Student: How does a small binder grip a helical surface where greasy leucine, methionine and aromatic side chains lie among charged ones? That is the problem posed by the transposon-encoded protein TnpV from Ruminococcus.

The target sequence is: MEKNKDKIVIGQYGRMKELYLKYNKPKEYRRMVKEDELNSFLHKIDIIASEMEEDLAVRLAKGSGLTEEIKNTDPERWIGLMNNFRMCAREMVIKDIIEE

The starting 85-residue minibinder is: MKKMKSSERVFAFLEELQDYLNELKKEAKTLGPEEVKKALKEKIEELLEEFGLEDYKMLREAMFEFADLYAEELKRKIEEEEKKQ

Computed backbone of the complex, before any changes:
Amino acid sequence: MEKNKDKIVIGQYGRMKELYLKYNKPKEYRRMVKEDELNSFLHKIDIIASEMEEDLAVRLAKGSGLTEEIKNTDPERWIGLMNNFRMCAREMVIKDIIEE
Amino acid sequence: MKKMKSSERVFAFLEELQDYLNELKKEAKTLGPEEVKKALKEKIEELLEEFGLEDYKMLREAMFEFADLYAEELKRKIEEEEKKQ
């Protein structure tokens, strides 16, 4: 059986989590490297974090109540608002998933 | 017991803000855009503190931008109604 690390693509959240583990939880980091579990774990983190970001961004947009009118009348401004909400979601994901 | 996760606190924050906004909409034209903006920002600050979300600076900035945009849209609607009269 090949260890195929190149097969698992690690995104930005996985890279952030790796750095956090390396400097803040070094025993756990070294154990995962030794047991060849790190890439699989970081891939799961990527999936969980990306799904949480999208869910939060969608809920922030819906919770504002403003976006439906602007979406129809000024779609460029609506895109800007959605980007702001995605940035908010990213901040929360980093705090909740990455820096835990 | 354990604290709610940040995501759960944000969802509660949004629910209370939406409830407040629904009530505020009933008085929005009477108050006018500047008073509505002030009331929204004060409520946002209150809710951020209530749900322990003060450290999320981007959330605060996004919510304040929402308050600004809401007030701008309210002003536009009032001016359009005045032109029709």

Tutor: It has to cover nonpolar patches without stranding the charges beside them. All the structures and binding outcomes here are computational estimates, and none has been measured. Each design alters the parent sequence, meaning the best binder so far.

Student: What happens with S6L? Binder Ser6, in helix 1, hydrogen bonds to the target's Asp96.

Tutor: Computed binding goes down, and the model cannot place the binder reliably. Leucine lacks serine's hydroxyl, which may matter in this parent, but an uncertain structure cannot confirm that.

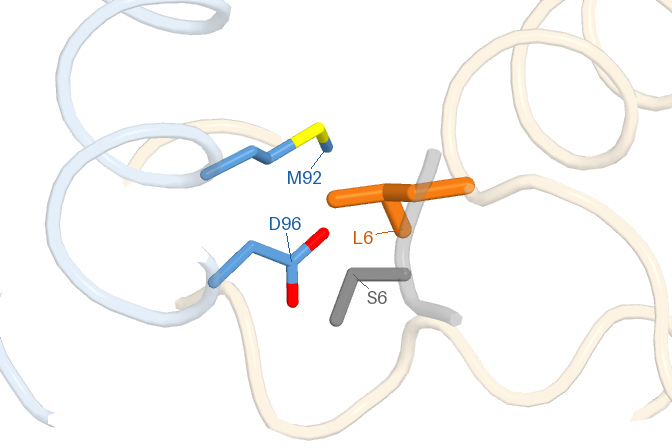
S6L is shown near target Met92 and Asp96, with the old side chain gray, the new one orange and target residues blue. In every panel, a dashed line is a polar contact in that particular model; the text counts only contacts that most of the models share.

Student: And A62W? Ala62, in binder helix 3, only grazes the target's Cys88.

Tutor: The score is about level, so the parent stays. Tryptophan lies against target Asn84, Phe85 and Cys88, but binder Met58 and Leu59 lose nonpolar contacts. The gains and losses may cancel.

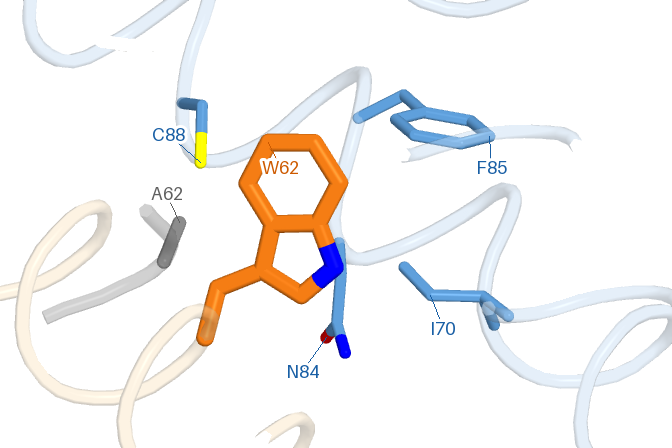
A62W is shown with target Asn84, Phe85 and Cys88.

Student: What about K5F, at a binder loop lysine that just brushes the target's Asp96?

Tutor: The calculation disfavors it, and no dependable pose emerges. Removing a positive charge near the target's acidic tail is a plausible cost.

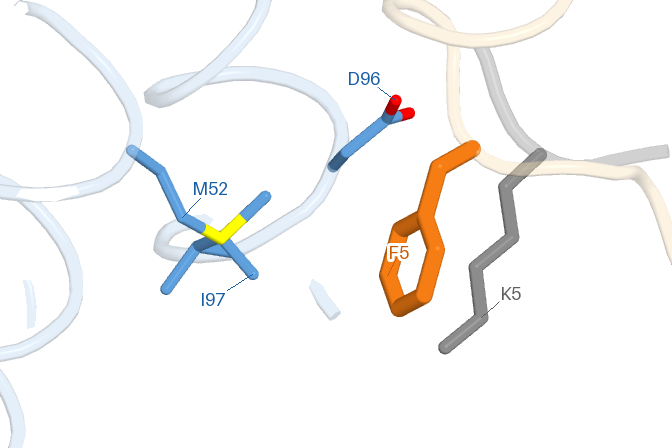
K5F is shown with target Met52, Asp96 and Ile97.

Student: In helix 1, binder Phe11 rests on the target's Leu56 and Arg59. How does F11I fare?

Tutor: Computed binding goes up, and F11I enters the parent sequence. Isoleucine keeps the contact with target Arg59, which binder Leu14 now reaches too. Perhaps the smaller side chain lets the helix settle more comfortably.

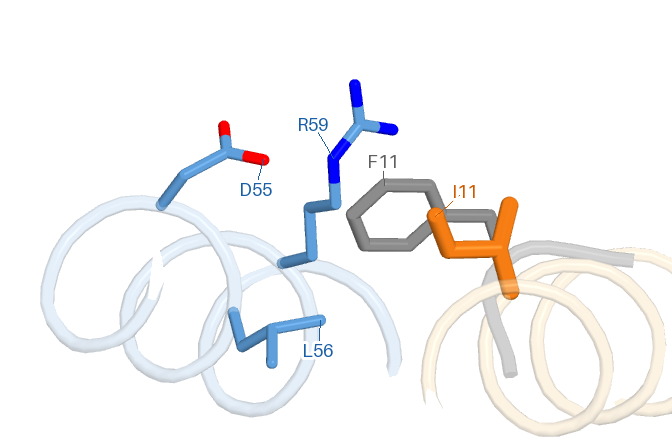
F11I is shown with target Asp55, Leu56 and Arg59.

Student: In this parent, binder Ala62 sits against the target's Phe85. What does A62V do?

Tutor: It is inferior by the score. Valine touches target Asn84 as well as Phe85, so lost contact is not the explanation. Its branching near the backbone may suit this helical position poorly.

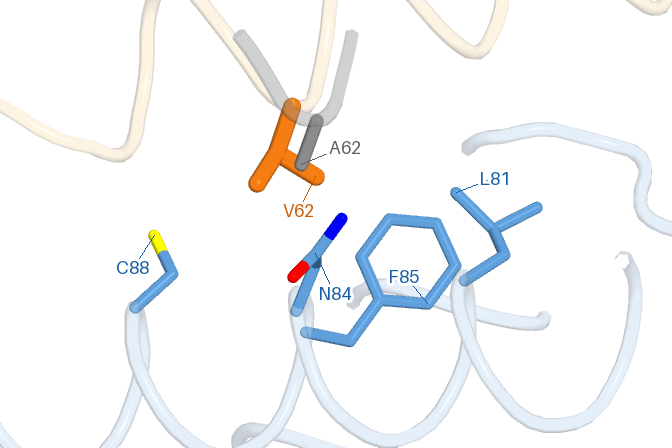
A62V is shown with target Leu81, Asn84, Phe85 and Cys88.

Student: How about K5L, replacing that binder lysine at the edge of target Asp96?

Tutor: Computed binding goes down. Leucine leans on target Asp96, while binder Phe66 loses target Leu66. Both nonpolar replacements fare poorly, suggesting that the lysine's charge is useful here.

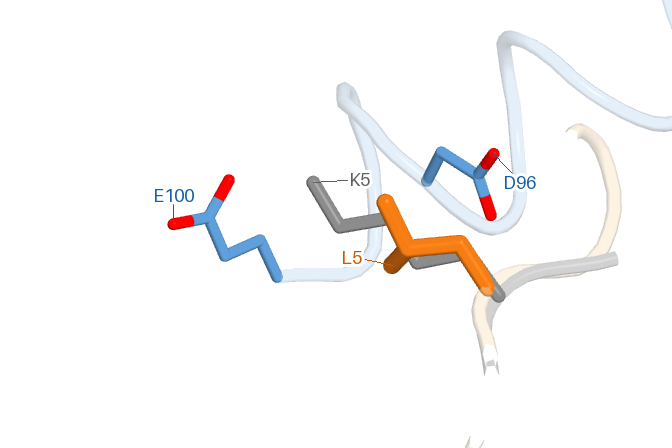
K5L is shown with target Asp96 and Glu100.

Student: Suppose S6L comes with E73F. Binder Ser6 hydrogen bonds to target Asp96, and binder Glu73, in helix 3, hydrogen bonds to target Thr73 while lying near target Glu69.

Tutor: The pair is far superior by the score, and both join the parent sequence. Leu6 nestles against target Met52, Met92 and Asp96, and Phe73 covers target Glu69, Ile70 and Thr73. Binder Leu69 also reaches target Trp78. Trading repulsion between glutamates for nonpolar contact probably helps, but E73F never appears alone, so the credit belongs to the pair. A substitution disfavored in one setting can be part of a gain in another.

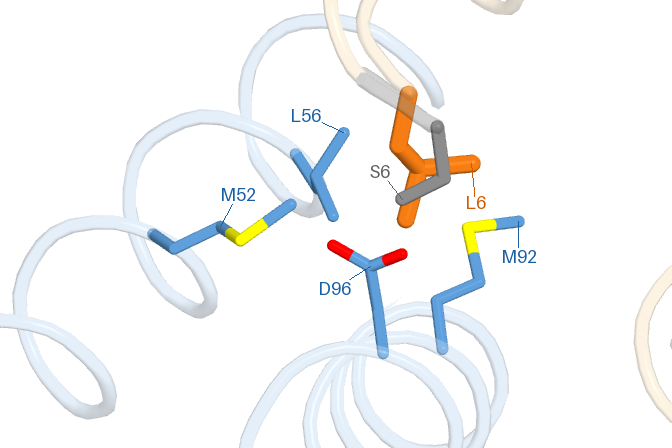
S6L is shown with target Met52, Leu56, Met92 and Asp96, the old binder laid onto the new pose.

Student: Then what of L6F with F73R? Binder Leu6 touches target Met52, Met92 and Asp96, and binder Phe73 touches target Glu69, Ile70 and Thr73.

Tutor: Together they are disfavored by the calculation. Arg73 forms salt bridges with target Glu69 and Asp74, and Phe6 meets target Met92 and Lys95 but misses Met52. Binder Leu69 and Tyr70 lose target Trp78 and Ile70, respectively. Exposed salt bridges may not repay lost packing, though either substitution could be responsible.

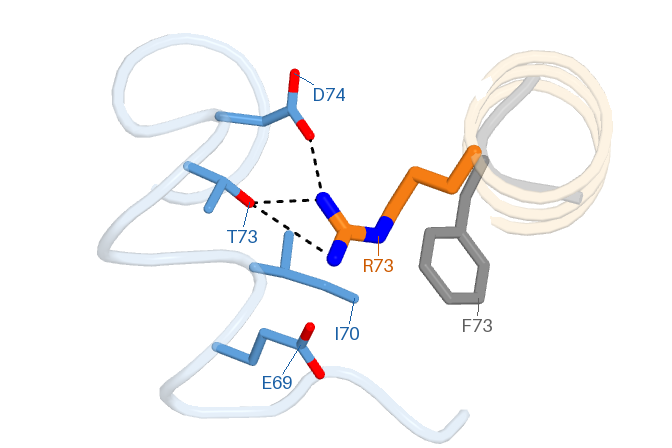
F73R is shown with target Glu69, Ile70, Thr73 and Asp74.

Student: Binder Leu69, in helix 3, lies against the target's Ile70, Thr73 and Trp78. What follows from L69V?

Tutor: Computed binding goes down sharply. Valine contacts target Arg77 and Leu81 instead, and neighboring binder residues lose their hold on target Leu66, Ile70 and Thr73. It seems too short to fill leucine's place.

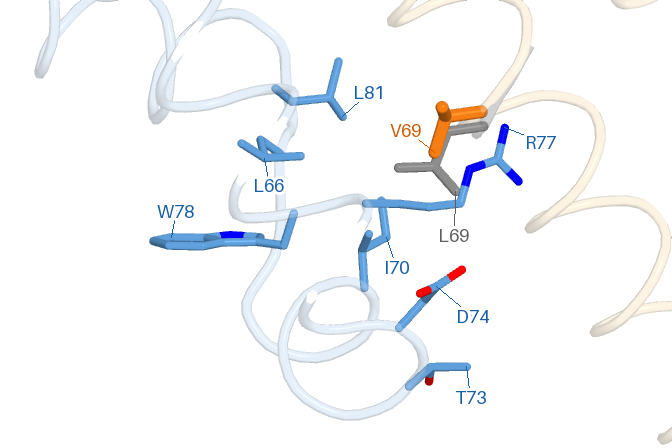
L69V is shown with target Ile70, Thr73, Arg77, Trp78 and Leu81.

Student: What about V10A with Y56S? Binder Val10 meets target Leu56 and Met92, while binder Tyr56, in a loop, meets target Glu91, Met92 and Lys95.

Tutor: Computed binding hardly moves, and the parent is kept. Ala10 retains target Met92, Ser56 has no lasting contact, and binder Lys5 gains a salt bridge to target Glu100. The larger side chains may be dispensable, or the new bridge may compensate.

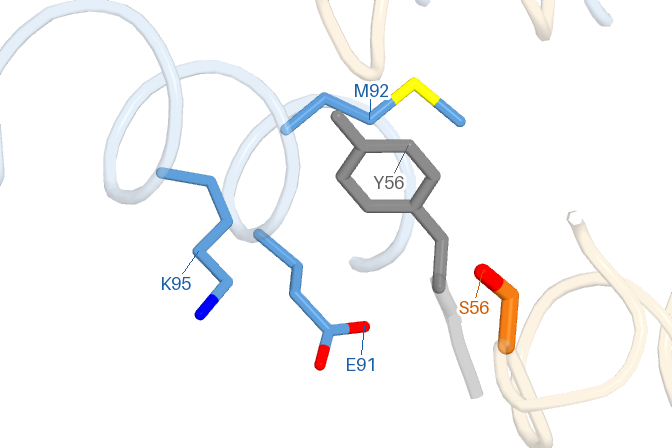
Y56S is shown with target Glu91, Met92 and Lys95.

Student: And L69D, replacing the binder leucine that touches target Ile70, Thr73 and Trp78?

Tutor: The calculation strongly disfavors it, and the binder's placement becomes uncertain. Aspartate is short and charged, and shedding its water to enter a largely nonpolar site is likely to be costly.

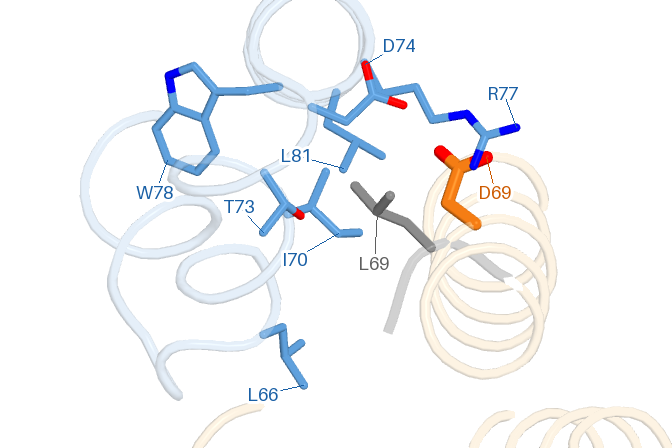
L69D is shown with target Ile70, Thr73, Asp74 and Trp78.

Student: How does A62L do, where the binder's alanine meets target Phe85?

Tutor: It is far inferior by the score. Leucine contacts target Leu81, Asn84, Phe85 and Cys88, but farther along the helix, binder Leu69, Tyr70 and Glu72 lose contacts. It may nudge the helix out of position. Size alone cannot explain this, since tryptophan was tolerated in an earlier parent.

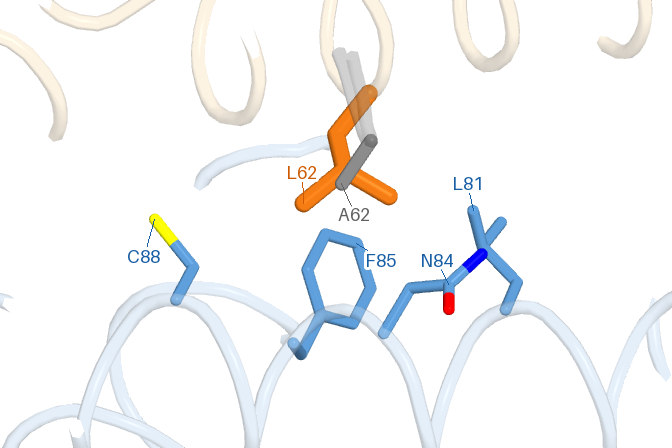
A62L is shown with target Leu81, Asn84, Phe85 and Cys88.

Student: Binder Phe66, in helix 3, contacts the target's Ser64, Gly65, Leu66 and Leu81. What does F66A bring?

Tutor: The calculation favors it, and it is carried into the parent sequence. Alanine only skims target Ser64, Leu66, Leu81 and Phe85. The contacts do not explain the gain, though the ring may have been crowding the interface.

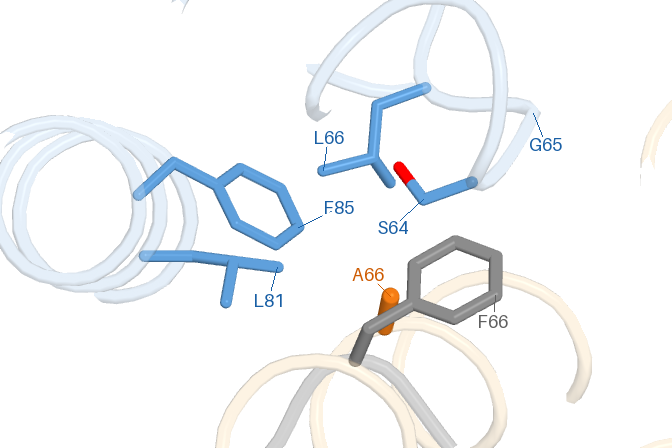
F66A is shown with target Ser64, Gly65, Leu66, Leu81 and Phe85.

Student: What about E65Q with K75Q, both in helix 3? Binder Glu65 forms a salt bridge with target Arg77 and touches target Leu81, while binder Lys75 has no stable partner on the target.

Tutor: Computed binding goes down. Gln65 hydrogen bonds to target Asn84 instead, and Gln75 stays unengaged. Losing the salt bridge is the likelier cause, although the two substitutions are not separated.

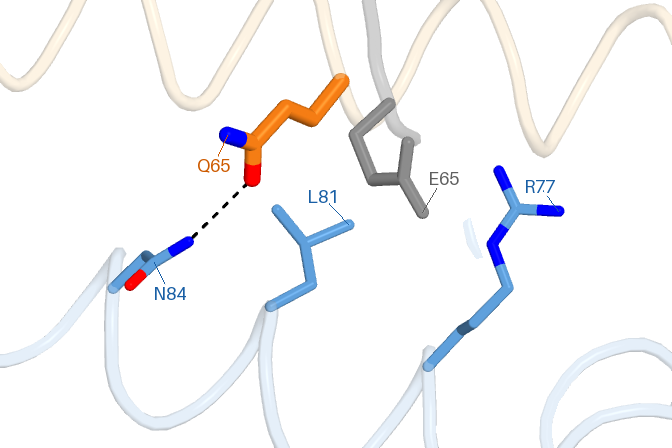
E65Q is shown with target Arg77, Leu81 and Asn84.

Student: Binder Tyr56 now makes only glancing contact with target Glu91. How does Y56M compare?

Tutor: It is roughly equal by the score and is not adopted. Methionine reaches target Glu91 and Met92, while binder Leu69 loses target Trp78. As the serine result also suggests, this loop position seems permissive.

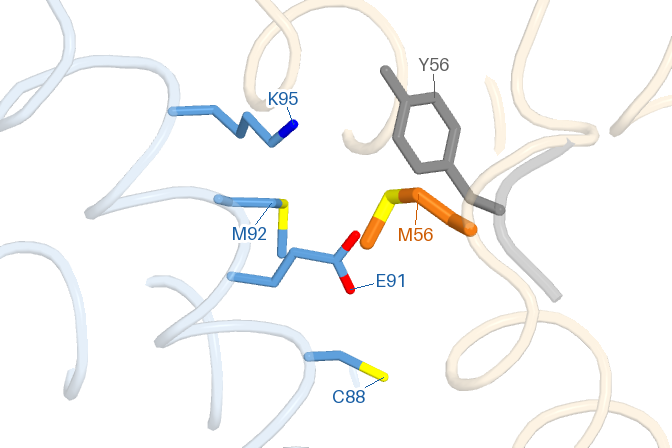
Y56M is shown with target Cys88, Glu91, Met92 and Lys95.

Student: And A12L, at a position in binder helix 1 with no persistent target contact?

Tutor: The calculation is essentially indifferent, so alanine stays. Leucine finds no partner either, and added nonpolar surface presumably offers little where the target is out of reach.

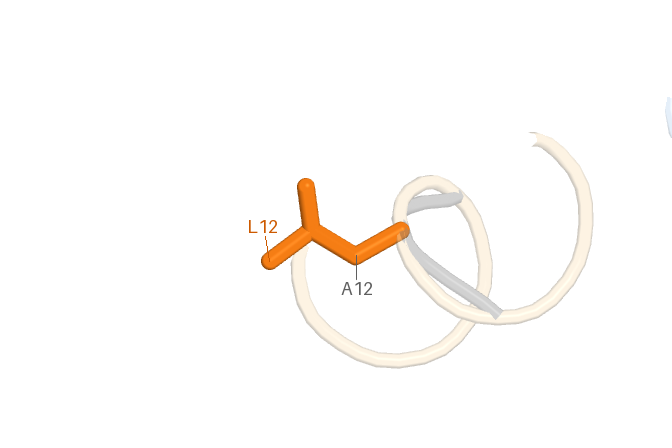
A12L is shown, with no target residue close enough to draw.

Student: What happens when A62G accompanies A66K? Binder Ala62 rests on target Phe85, and binder Ala66 lightly touches target Ser64, Leu66, Leu81 and Phe85.

Tutor: This design is inferior by the score. Lys66 hydrogen bonds to target Ser64 and the backbone of Leu60 and Ala61, and lies along target Ile70, Leu81 and Phe85. Gly62 makes only faint contact. Burying a charge could be costly, and glycine could loosen the helix, but the pair does not reveal which matters.

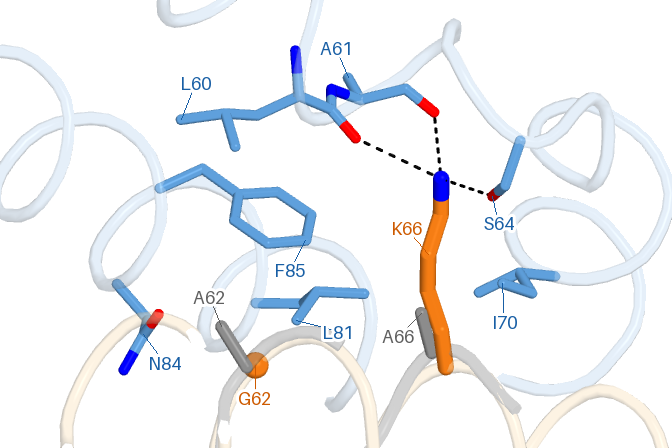
A66K and A62G are shown with target Leu60, Ala61, Ser64, Ile70, Leu81 and Phe85.

Student: What does L69Y do to the binder leucine's hold on target Ile70, Thr73 and Trp78?

Tutor: Computed binding is about unchanged, and leucine remains. Tyrosine keeps those contacts, adds others including target Leu66 and Leu81, and hydrogen bonds to the target backbone at Ile70, Lys71 and Asp74. The site apparently accepts a large, mostly nonpolar side chain without rewarding the extra contacts.

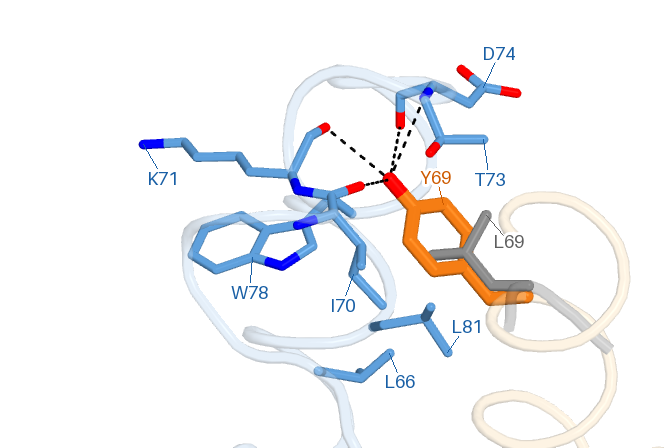
L69Y is shown with target Leu66, Ile70, Lys71, Thr73, Asp74, Trp78 and Leu81.

Student: So which design comes out best?

Tutor: The one carrying S6L, F11I, F66A and E73F. It is far superior to the start by the score, and its interface is predicted with confidence.

Its sequence is: MKKMKLSERVIAFLEELQDYLNELKKEAKTLGPEEVKKALKEKIEELLEEFGLEDYKMLREAMFEAADLYAEFLKRKIEEEEKKQ

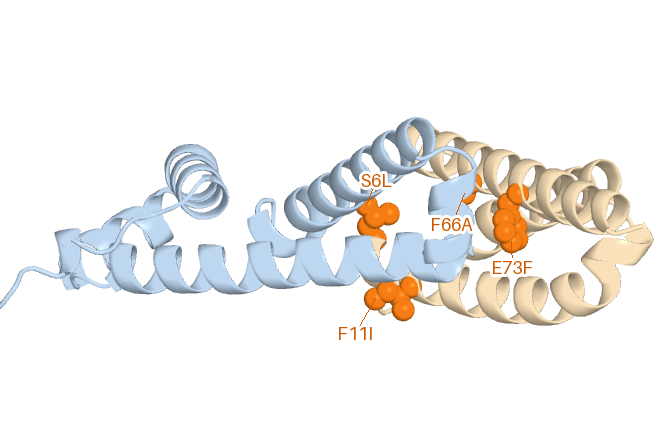
The whole final complex is shown with the target pale blue, the binder pale orange and side chains that differ from the start as orange spheres.

Student: What does this target want from a binder?

Tutor: The predictions favor well-fitted nonpolar side chains on two helices. On binder helix 1, they favor Ile11 over phenylalanine beside target Leu56 and Arg59, and Leu6 near target Met92 when paired with Phe73. On helix 3, Phe73 covers target Glu69, Ile70 and Thr73, while binder position 69 needs leucine or tyrosine against target Ile70 and Trp78. Between those ends, binder Met58, Leu59 and Met63 line the target patch around Phe85 and Cys88, and alanine is the preferred choice at binder positions 62 and 66.

At the margins, the predictions favor keeping binder Lys5 near target Asp96 and Glu100, and probably binder Glu65 opposite target Arg77. Binder positions 12 and 56 appear tolerant. They argue against valine or aspartate at binder position 69, valine or leucine at 62, nonpolar residues at 5, and probably an acid facing target Glu69. Throughout, a longer list of contacts is no guarantee of better computed binding.